# Fitting a minibinder to the helical face of RhaR

The site on RhaR, an HTH-type transcriptional activator from Pseudomonas, posed a problem of mixed chemistry. Its leucines lay among charged and polar side chains, so a binder had to cover greasy surface without stranding a charge away from water. All structures and outcomes here were computed, and none was checked by experiment.

Target sequence: MAYSQQNAARATVTPTPKKNAGGLSPQRERLVKQLILERLGETLEVTELANACSLSRSHFSRAFKCSTGLSPQEWIREQRINRAKLLIQHTDLSLTQISLECGFCDQAHFCHMFTRSEGINPFAWRCRTVRAISHATR

Starting binder: PPVSEEQTILALPIVGRLFLRKLPSRGEADRAFKAVVAREREIREREGAQEAYAYLIREIRRTNAL

Modelled complex:
């Protein structure tokens, strides 16, 4: 049953005997990053990501960190903050709506993680960004 | 600064979520999103990732203004 799983997408990079080479293959890295980025607003399980790469969870986490410098969970969080910045810059969504769209459990958690990442809270960050965008508009 | 493929993939779902919020039905939002996906891929292949990203930002701004 696992044989037919994603075989067409991995025909060029199916698991090699050298799975302990440290990092993800370029094709697996691209696949899993695309999965994460497409599903940021949802609950993401590391086991599901590992299964998409045909790797055990422990092997996947180690290889992902080798390839990206971050654990899967850290990388996901970083991308959620990056998406939030795009939403702040380009939409009029409230910070509550943005936190939910980016997969944070609530606005307080979002604000905490955003502040850790950006150095200022998202309200302040939005005020700077909205002012810059308004100045740049036609 | 150069636009990575990851930034393009990050931006694309934002368009889809805005369509769901702004358009009158899920069917219309799904059709609009499929059109944007196809156009983004075409631009990326013809012009590169930077132009595809710029297109997505324009689509986000247009859809937000609906």
């Amino acid at each position: 049953m696992a044989y037919s799983q994603q075989n067409a997408a991995r025909a060029t990079v199916t698991p090699t005997p050298k799975k302990n080479a440290g990092g993800l293959s370029p094709q697996r890295e691209r696949l899993v990053k695309q999965l994460i980025l497409e599903r940021l607003g949802e609950t993401l399980e590391v086991t599901e990501l590992a299964n998409a790469c045909s790797l055990s969870r422990s092997h996947f986490s180690r290889a992902f960190k080798c390839s990206t410098g971050l654990s899967p969970q850290e990388w996901i969080r970083e991308q959620r903050i990056n998406r939030a910045k795009l939403l702040i810059q380009h939409t009029d969504l409230s910070l509550t709506q943005i936190s939910l769209e980016c997969g944070f459990c609530d606005q307080a958690h979002f604000c905490h993680m955003f502040t850790r990442s950006e150095g200022i809270n998202p309200f302040a960050w939005r005020c700077r960004t909205v002012r810059a965008i308004s100045h740049a508009t036609r | 600064p150069p636009v990575s493929e990851e930034q393009t993939i990050l931006a694309l779902p934002i368009v889809g979520r805005l369509f769901l919020r702004k358009l009158p039905s899920r069917g219309e939002a799904d059709r609009a999103f499929k059109a944007v996906v196809a156009r983004e891929r075409e631009i990326r292949e013809r012009e590169g990732a930077q132009e595809a990203y710029a297109y997505l930002i324009r689509e986000i701004r247009r859809t937000n203004a609906l």

The 66-residue binder met the target with helices 1 and 3. Each step applied swaps to the template, meaning the best design so far, which at first was the starting binder.

## The leucine patch and its borders

Step 1 paired I14F with L18M, and computed binding went down sharply. The binder's I14 had rested on target R83, L86 and L87, and its L18 on target T91. The variant could not be placed reliably. A rigid ring may have crowded the patch, though the flexible methionine could share the blame.

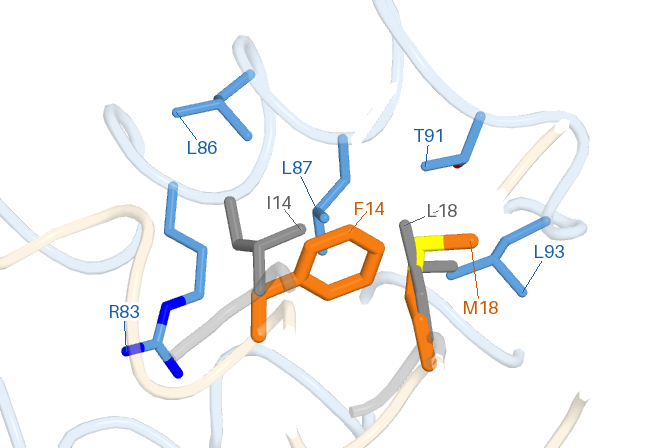
I14F and L18M near target R83, L86, L87 and T91, with old side chains gray, new ones orange and target residues blue. The close-ups each come from a single predicted structure, whose polar contacts are dashed; a bond that most other predictions lack is treated as absent in the text.

In step 2, L18V and R61V brought a large predicted loss. The binder's R61 had both hydrogen-bonded to target H90 and lain against it. No trustworthy pose emerged, but valine cannot form that side-chain bond, and at position 18 it may have fallen short of target T91.

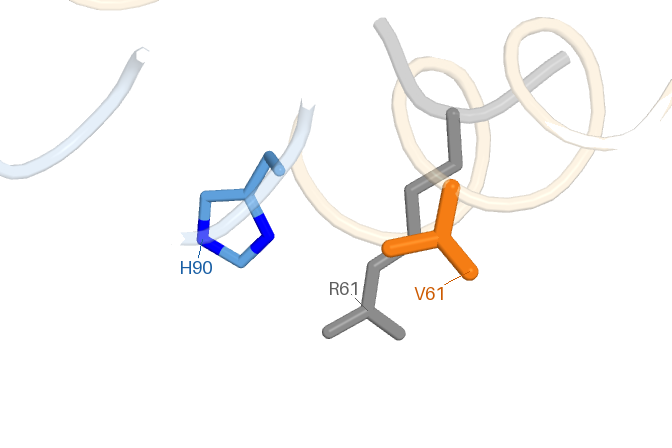
R61V beside target H90.

I9F, L10D and N64R, in step 3, were predicted to destabilize the complex greatly. Binder I9 had touched target L37, while L10 nestled among target L37, N82, R83 and L86. Binder N64 had met target T91 and hydrogen-bonded to the backbone of D92. The new pose was uncertain; burying aspartate between leucines was one plausible cost.

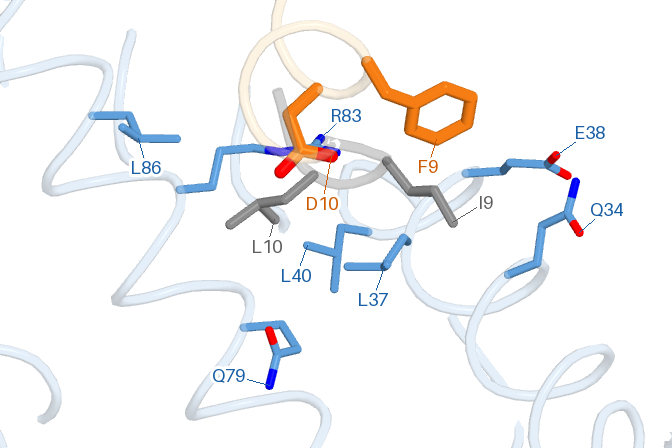
L10D and I9F near target L37, R83 and L86.

Predicted affinity decreased steeply in step 4 with L10I, I14D and I57N, and the model found no dependable pose. Binder positions 14 and 57 had offered hydrocarbon to the target's leucine patch and H90, respectively. Making both polar probably weakened that packing, so the milder swap at position 10 could not be judged.

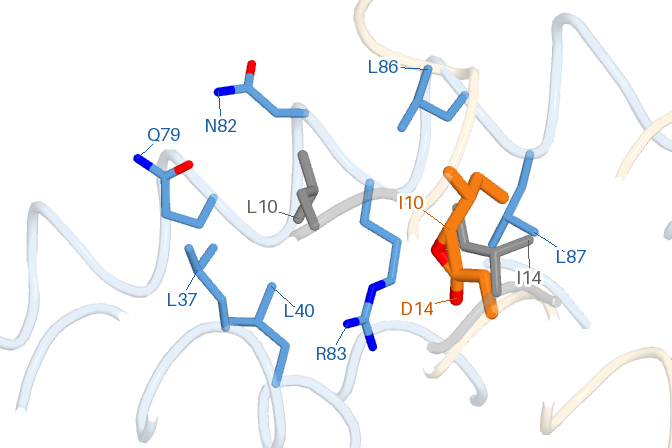
L10I and I14D, laid onto the template's pose, near target L37, R83, L86 and L87.

Step 5 combined L10Y and I60V for a large predicted loss, again without a settled pose. Tyrosine brought bulk and a hydroxyl to the space between target L37 and L86, while valine shortened a side chain that had leaned on target H90. Either might have spoiled the fit.

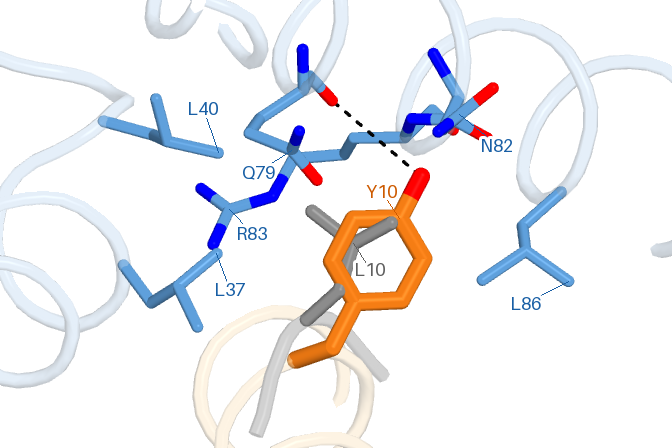
L10Y among target L37, N82, R83 and L86.

With E5Q, L10F and I14D in step 6, computed binding fell far below the template's. The binder's E5 had formed a salt bridge with target R30, which neutral glutamine cannot do. The placement was unreliable, but aspartate at 14 again seemed a poor match for leucines, even with the target's positive R83 nearby.

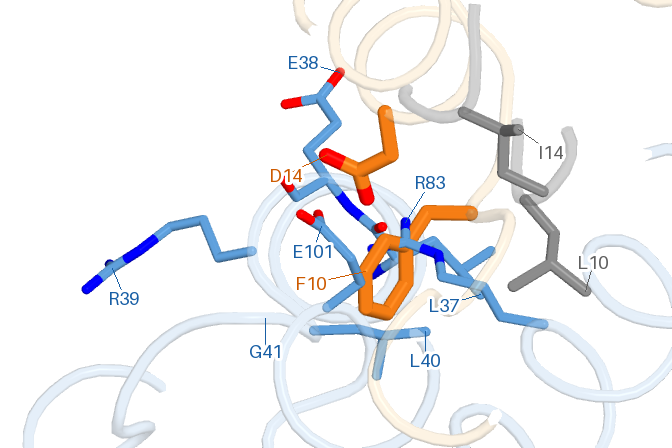
L10F and I14D, laid onto the template's pose, with target L37, L40 and R83.

## Around target L37 and H90

Step 7 introduced I9E, K34R and T63I, and predicted affinity increased. Binder E9 lay against target L37 as isoleucine had, presumably using its carbon stem while its charge stayed near water. Binder positions 34 and 63 had no lasting target contact before or after, but binder E6 gained packing on target W75. No single swap could take the credit, and all three entered the template.

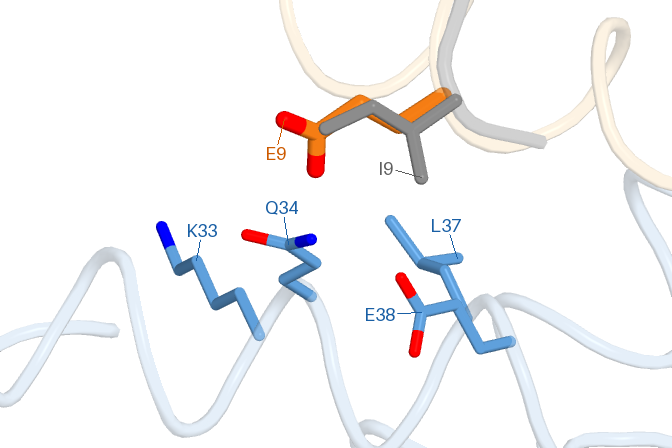
I9E near target K33, Q34, L37 and E38.

I60Y and R61W followed in step 8 and were predicted to destabilize the complex severely. In the template, binder I60 only grazed target H90 and T91, whereas R61 kept its hydrogen bond to H90. The variant had no reliable pose, perhaps because neighboring large rings could not fit where the slender arginine had worked.

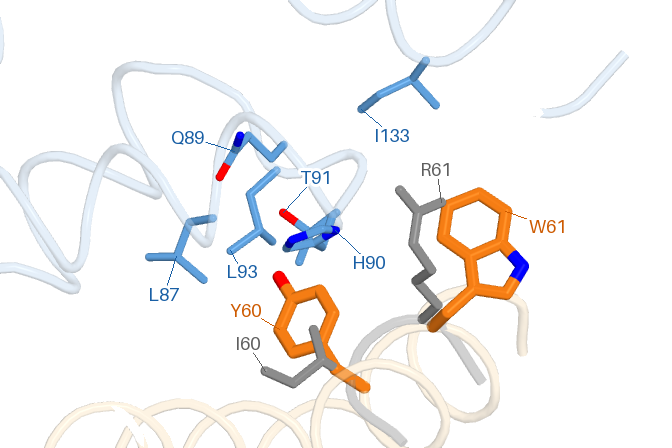
R61W and I60Y, laid onto the template's pose, near target H90 and T91.

For E9M and N64K in step 9, the result was a large predicted loss. Binder M9 still touched target L37. K64, however, settled against target H90, giving up asparagine's contact with T91 and its bond to the D92 backbone. Binder R61 also lost its hold on H90, suggesting that the longer lysine had disturbed its neighbor.

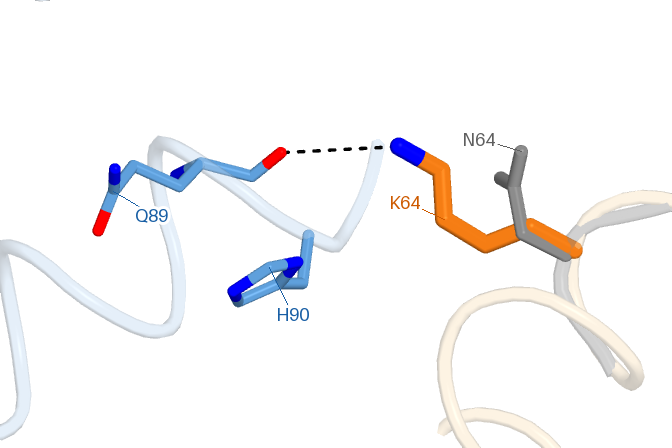
N64K near target Q89 and H90, with the template laid onto the new pose.

Computed binding dropped sharply in step 10, which made E9I and L18I. The restored binder I9 still packed against target L37, and I18 against target T91. Binder L10 lost a contact it had in this template with target Q79, but the contacts did little to explain so large a fall.

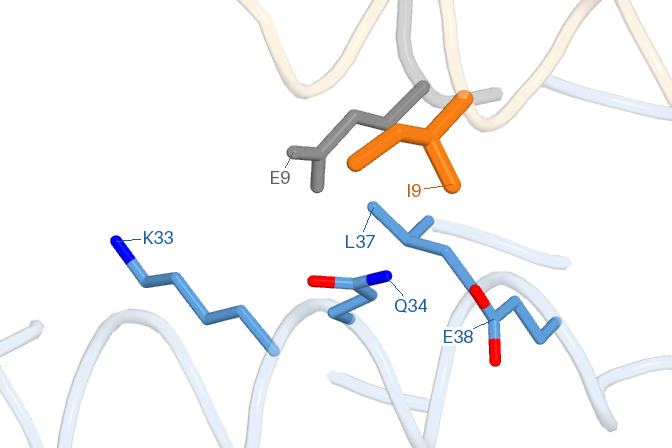
E9I near target Q34, L37 and E38.

## The central helix and target E101

Step 11 tried A11E, I60M and R61Y, and predicted affinity decreased. The binder adopted a different pose. Its position 11, formerly brushing target L86, now formed a salt bridge with target R83, which M60 also skimmed. Y61 left target H90 for R83, L87 and E101. The new contacts apparently did not repay the loss of the original arrangement.

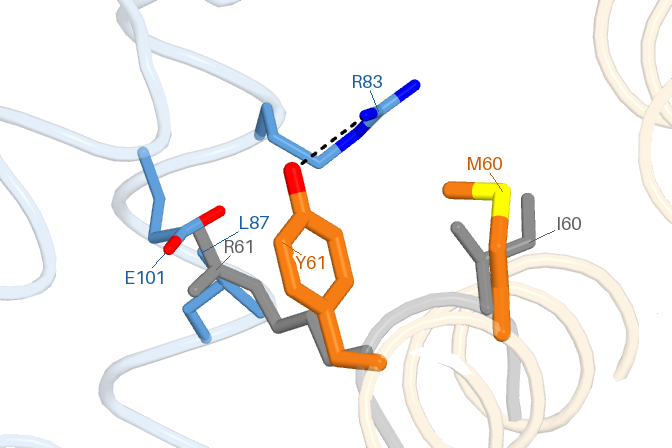
R61Y and I60M near target R83, L87 and E101, with the template laid onto the new pose.

A11E returned with Y53N in step 12, giving a large predicted loss and no credible pose. Both original binder residues had only lightly touched target L86. They may have sheltered that leucine or supported the binder's own fold, jobs less suited to small or charged polar groups.

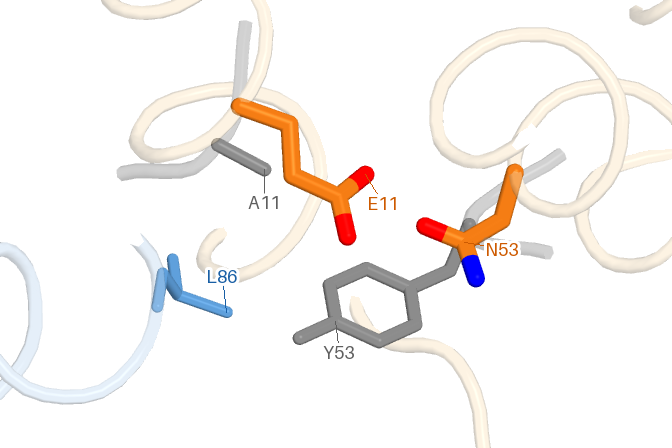
A11E and Y53N beside target L86.

In step 13, R17Q, I57T and R61K sent computed binding far down. Binder R17 had formed a salt bridge with target E101 and a hydrogen bond to the backbone of target E38, despite lying near the like-charged R83. Glutamine removed the charge, while the other swaps altered side chains facing target H90. With the pose unresolved, their costs could not be separated.

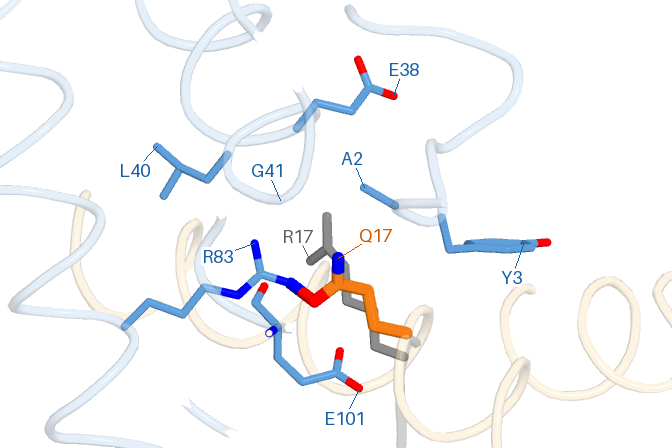
R17Q near target E38, R83 and E101.

Y53I and I57T, in step 14, were predicted to destabilize the complex markedly. Binder I53 lost tyrosine's faint contact with target L86, while T57 still met target H90. These modest changes did not account for the size of the loss, although smaller side chains may have packed less snugly.

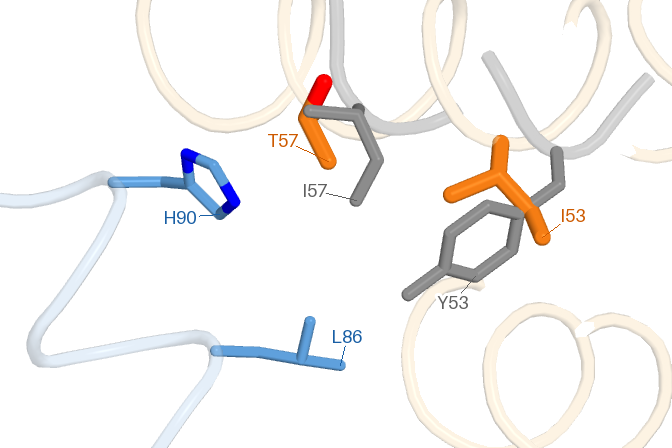
I57T and Y53I near target L86 and H90.

## Along binder helix 1

Step 15 made E6D and E9V, and predicted affinity decreased greatly. Binder E6 had paired with target K33 and rested on W75, but D6 held no stable contact. Aspartate has the same charge and one carbon less, so reach probably mattered. Binder V9 stayed on target L37, while L10 slipped off target Q79.

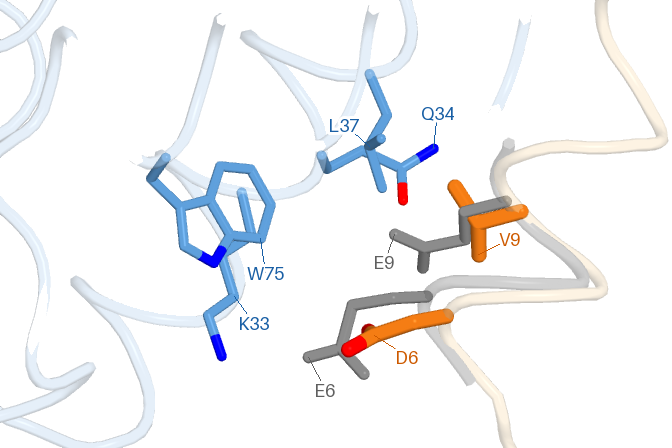
E6D and E9V near target K33, L37 and W75.

P13Q and Q50E, in step 16, produced a large predicted gain. Like the proline before it, binder Q13 only brushed target L37 and R83, now adding a slight touch on E38. Binder position 50 remained without a persistent target contact. Binder L10 lost target Q79 here too, so that contact appeared dispensable.

The contacts left the gain unexplained. Replacing proline, which cannot donate a backbone hydrogen bond, may have steadied helix 1, but neither swap was tested alone. Both were carried into the template.

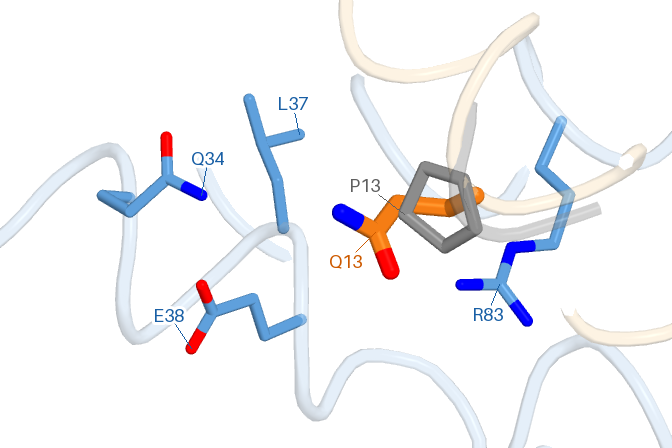
P13Q near target L37, E38 and R83.

With E5R, E6S and L10F in step 17, computed binding went down heavily. Binder R5 stayed at the fringe, now presenting a like charge to target R30. S6 kept target L37 but lost the K33 salt bridge and the W75 packing. F10 spread beyond target L37 and N82 to L40, Q79, R83 and L86, yet binder E9 came off L37 and I14 off R83. The ring may have gained its contacts at its neighbors' expense.

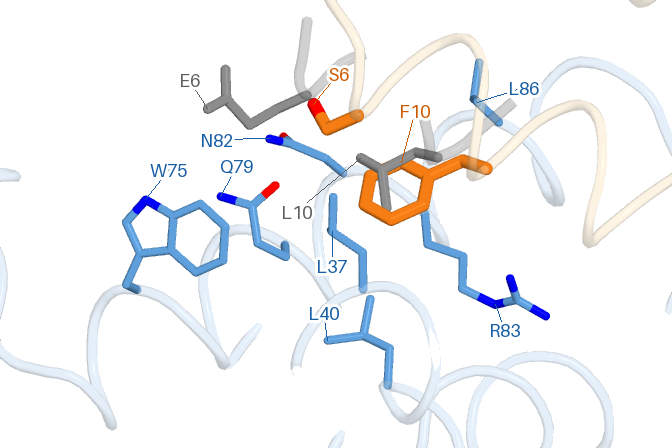
L10F and E6S near target L37, W75, R83 and L86.

## What the site asks of a binder

The best design came from step 16 and carried I9E, P13Q, K34R, Q50E and T63I. Its predicted affinity was far above that of the start, and its interface was modelled with confidence.

Final binder: PPVSEEQTELALQIVGRLFLRKLPSRGEADRAFRAVVAREREIREREGAEEAYAYLIREIRRINAL

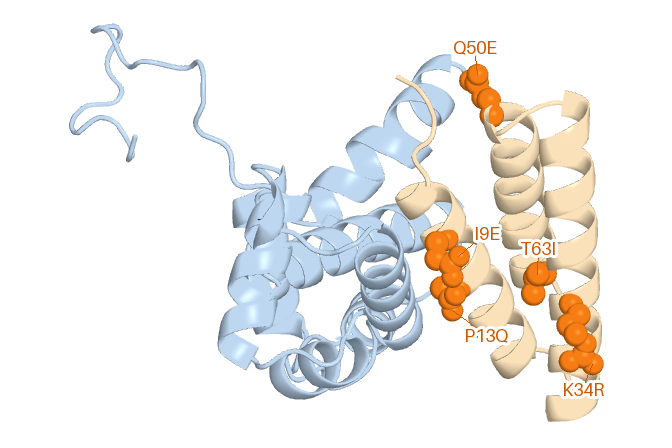
The final complex, with the target pale blue, the binder pale orange and side chains that differ from the start as orange spheres.

Because swaps always came in groups, the preferences at individual positions remained inferences. On helix 1, the predictions favored an aliphatic center: binder L10 against target L37 and N82, I14 against R83, L86 and L87, and L18 against T91. Long charged side chains flanked it. Binder E6 reached target K33 and W75, E9 packed on L37 and hydrogen-bonded to Q34 in the final model, and R17 and R21 paired with target E101.

On helix 3, the predictions favored binder I57, I60 and R61 around target H90, with R61 supplying a hydrogen bond and the compact N64 bonding to the target's D92 backbone.

They argued against aromatic rings or aspartate at binder positions 10 and 14, shorter side chains at 6, and replacing R61 or N64. The predicted gains came from designs that kept these anchors and changed residues at the rim or away from the interface.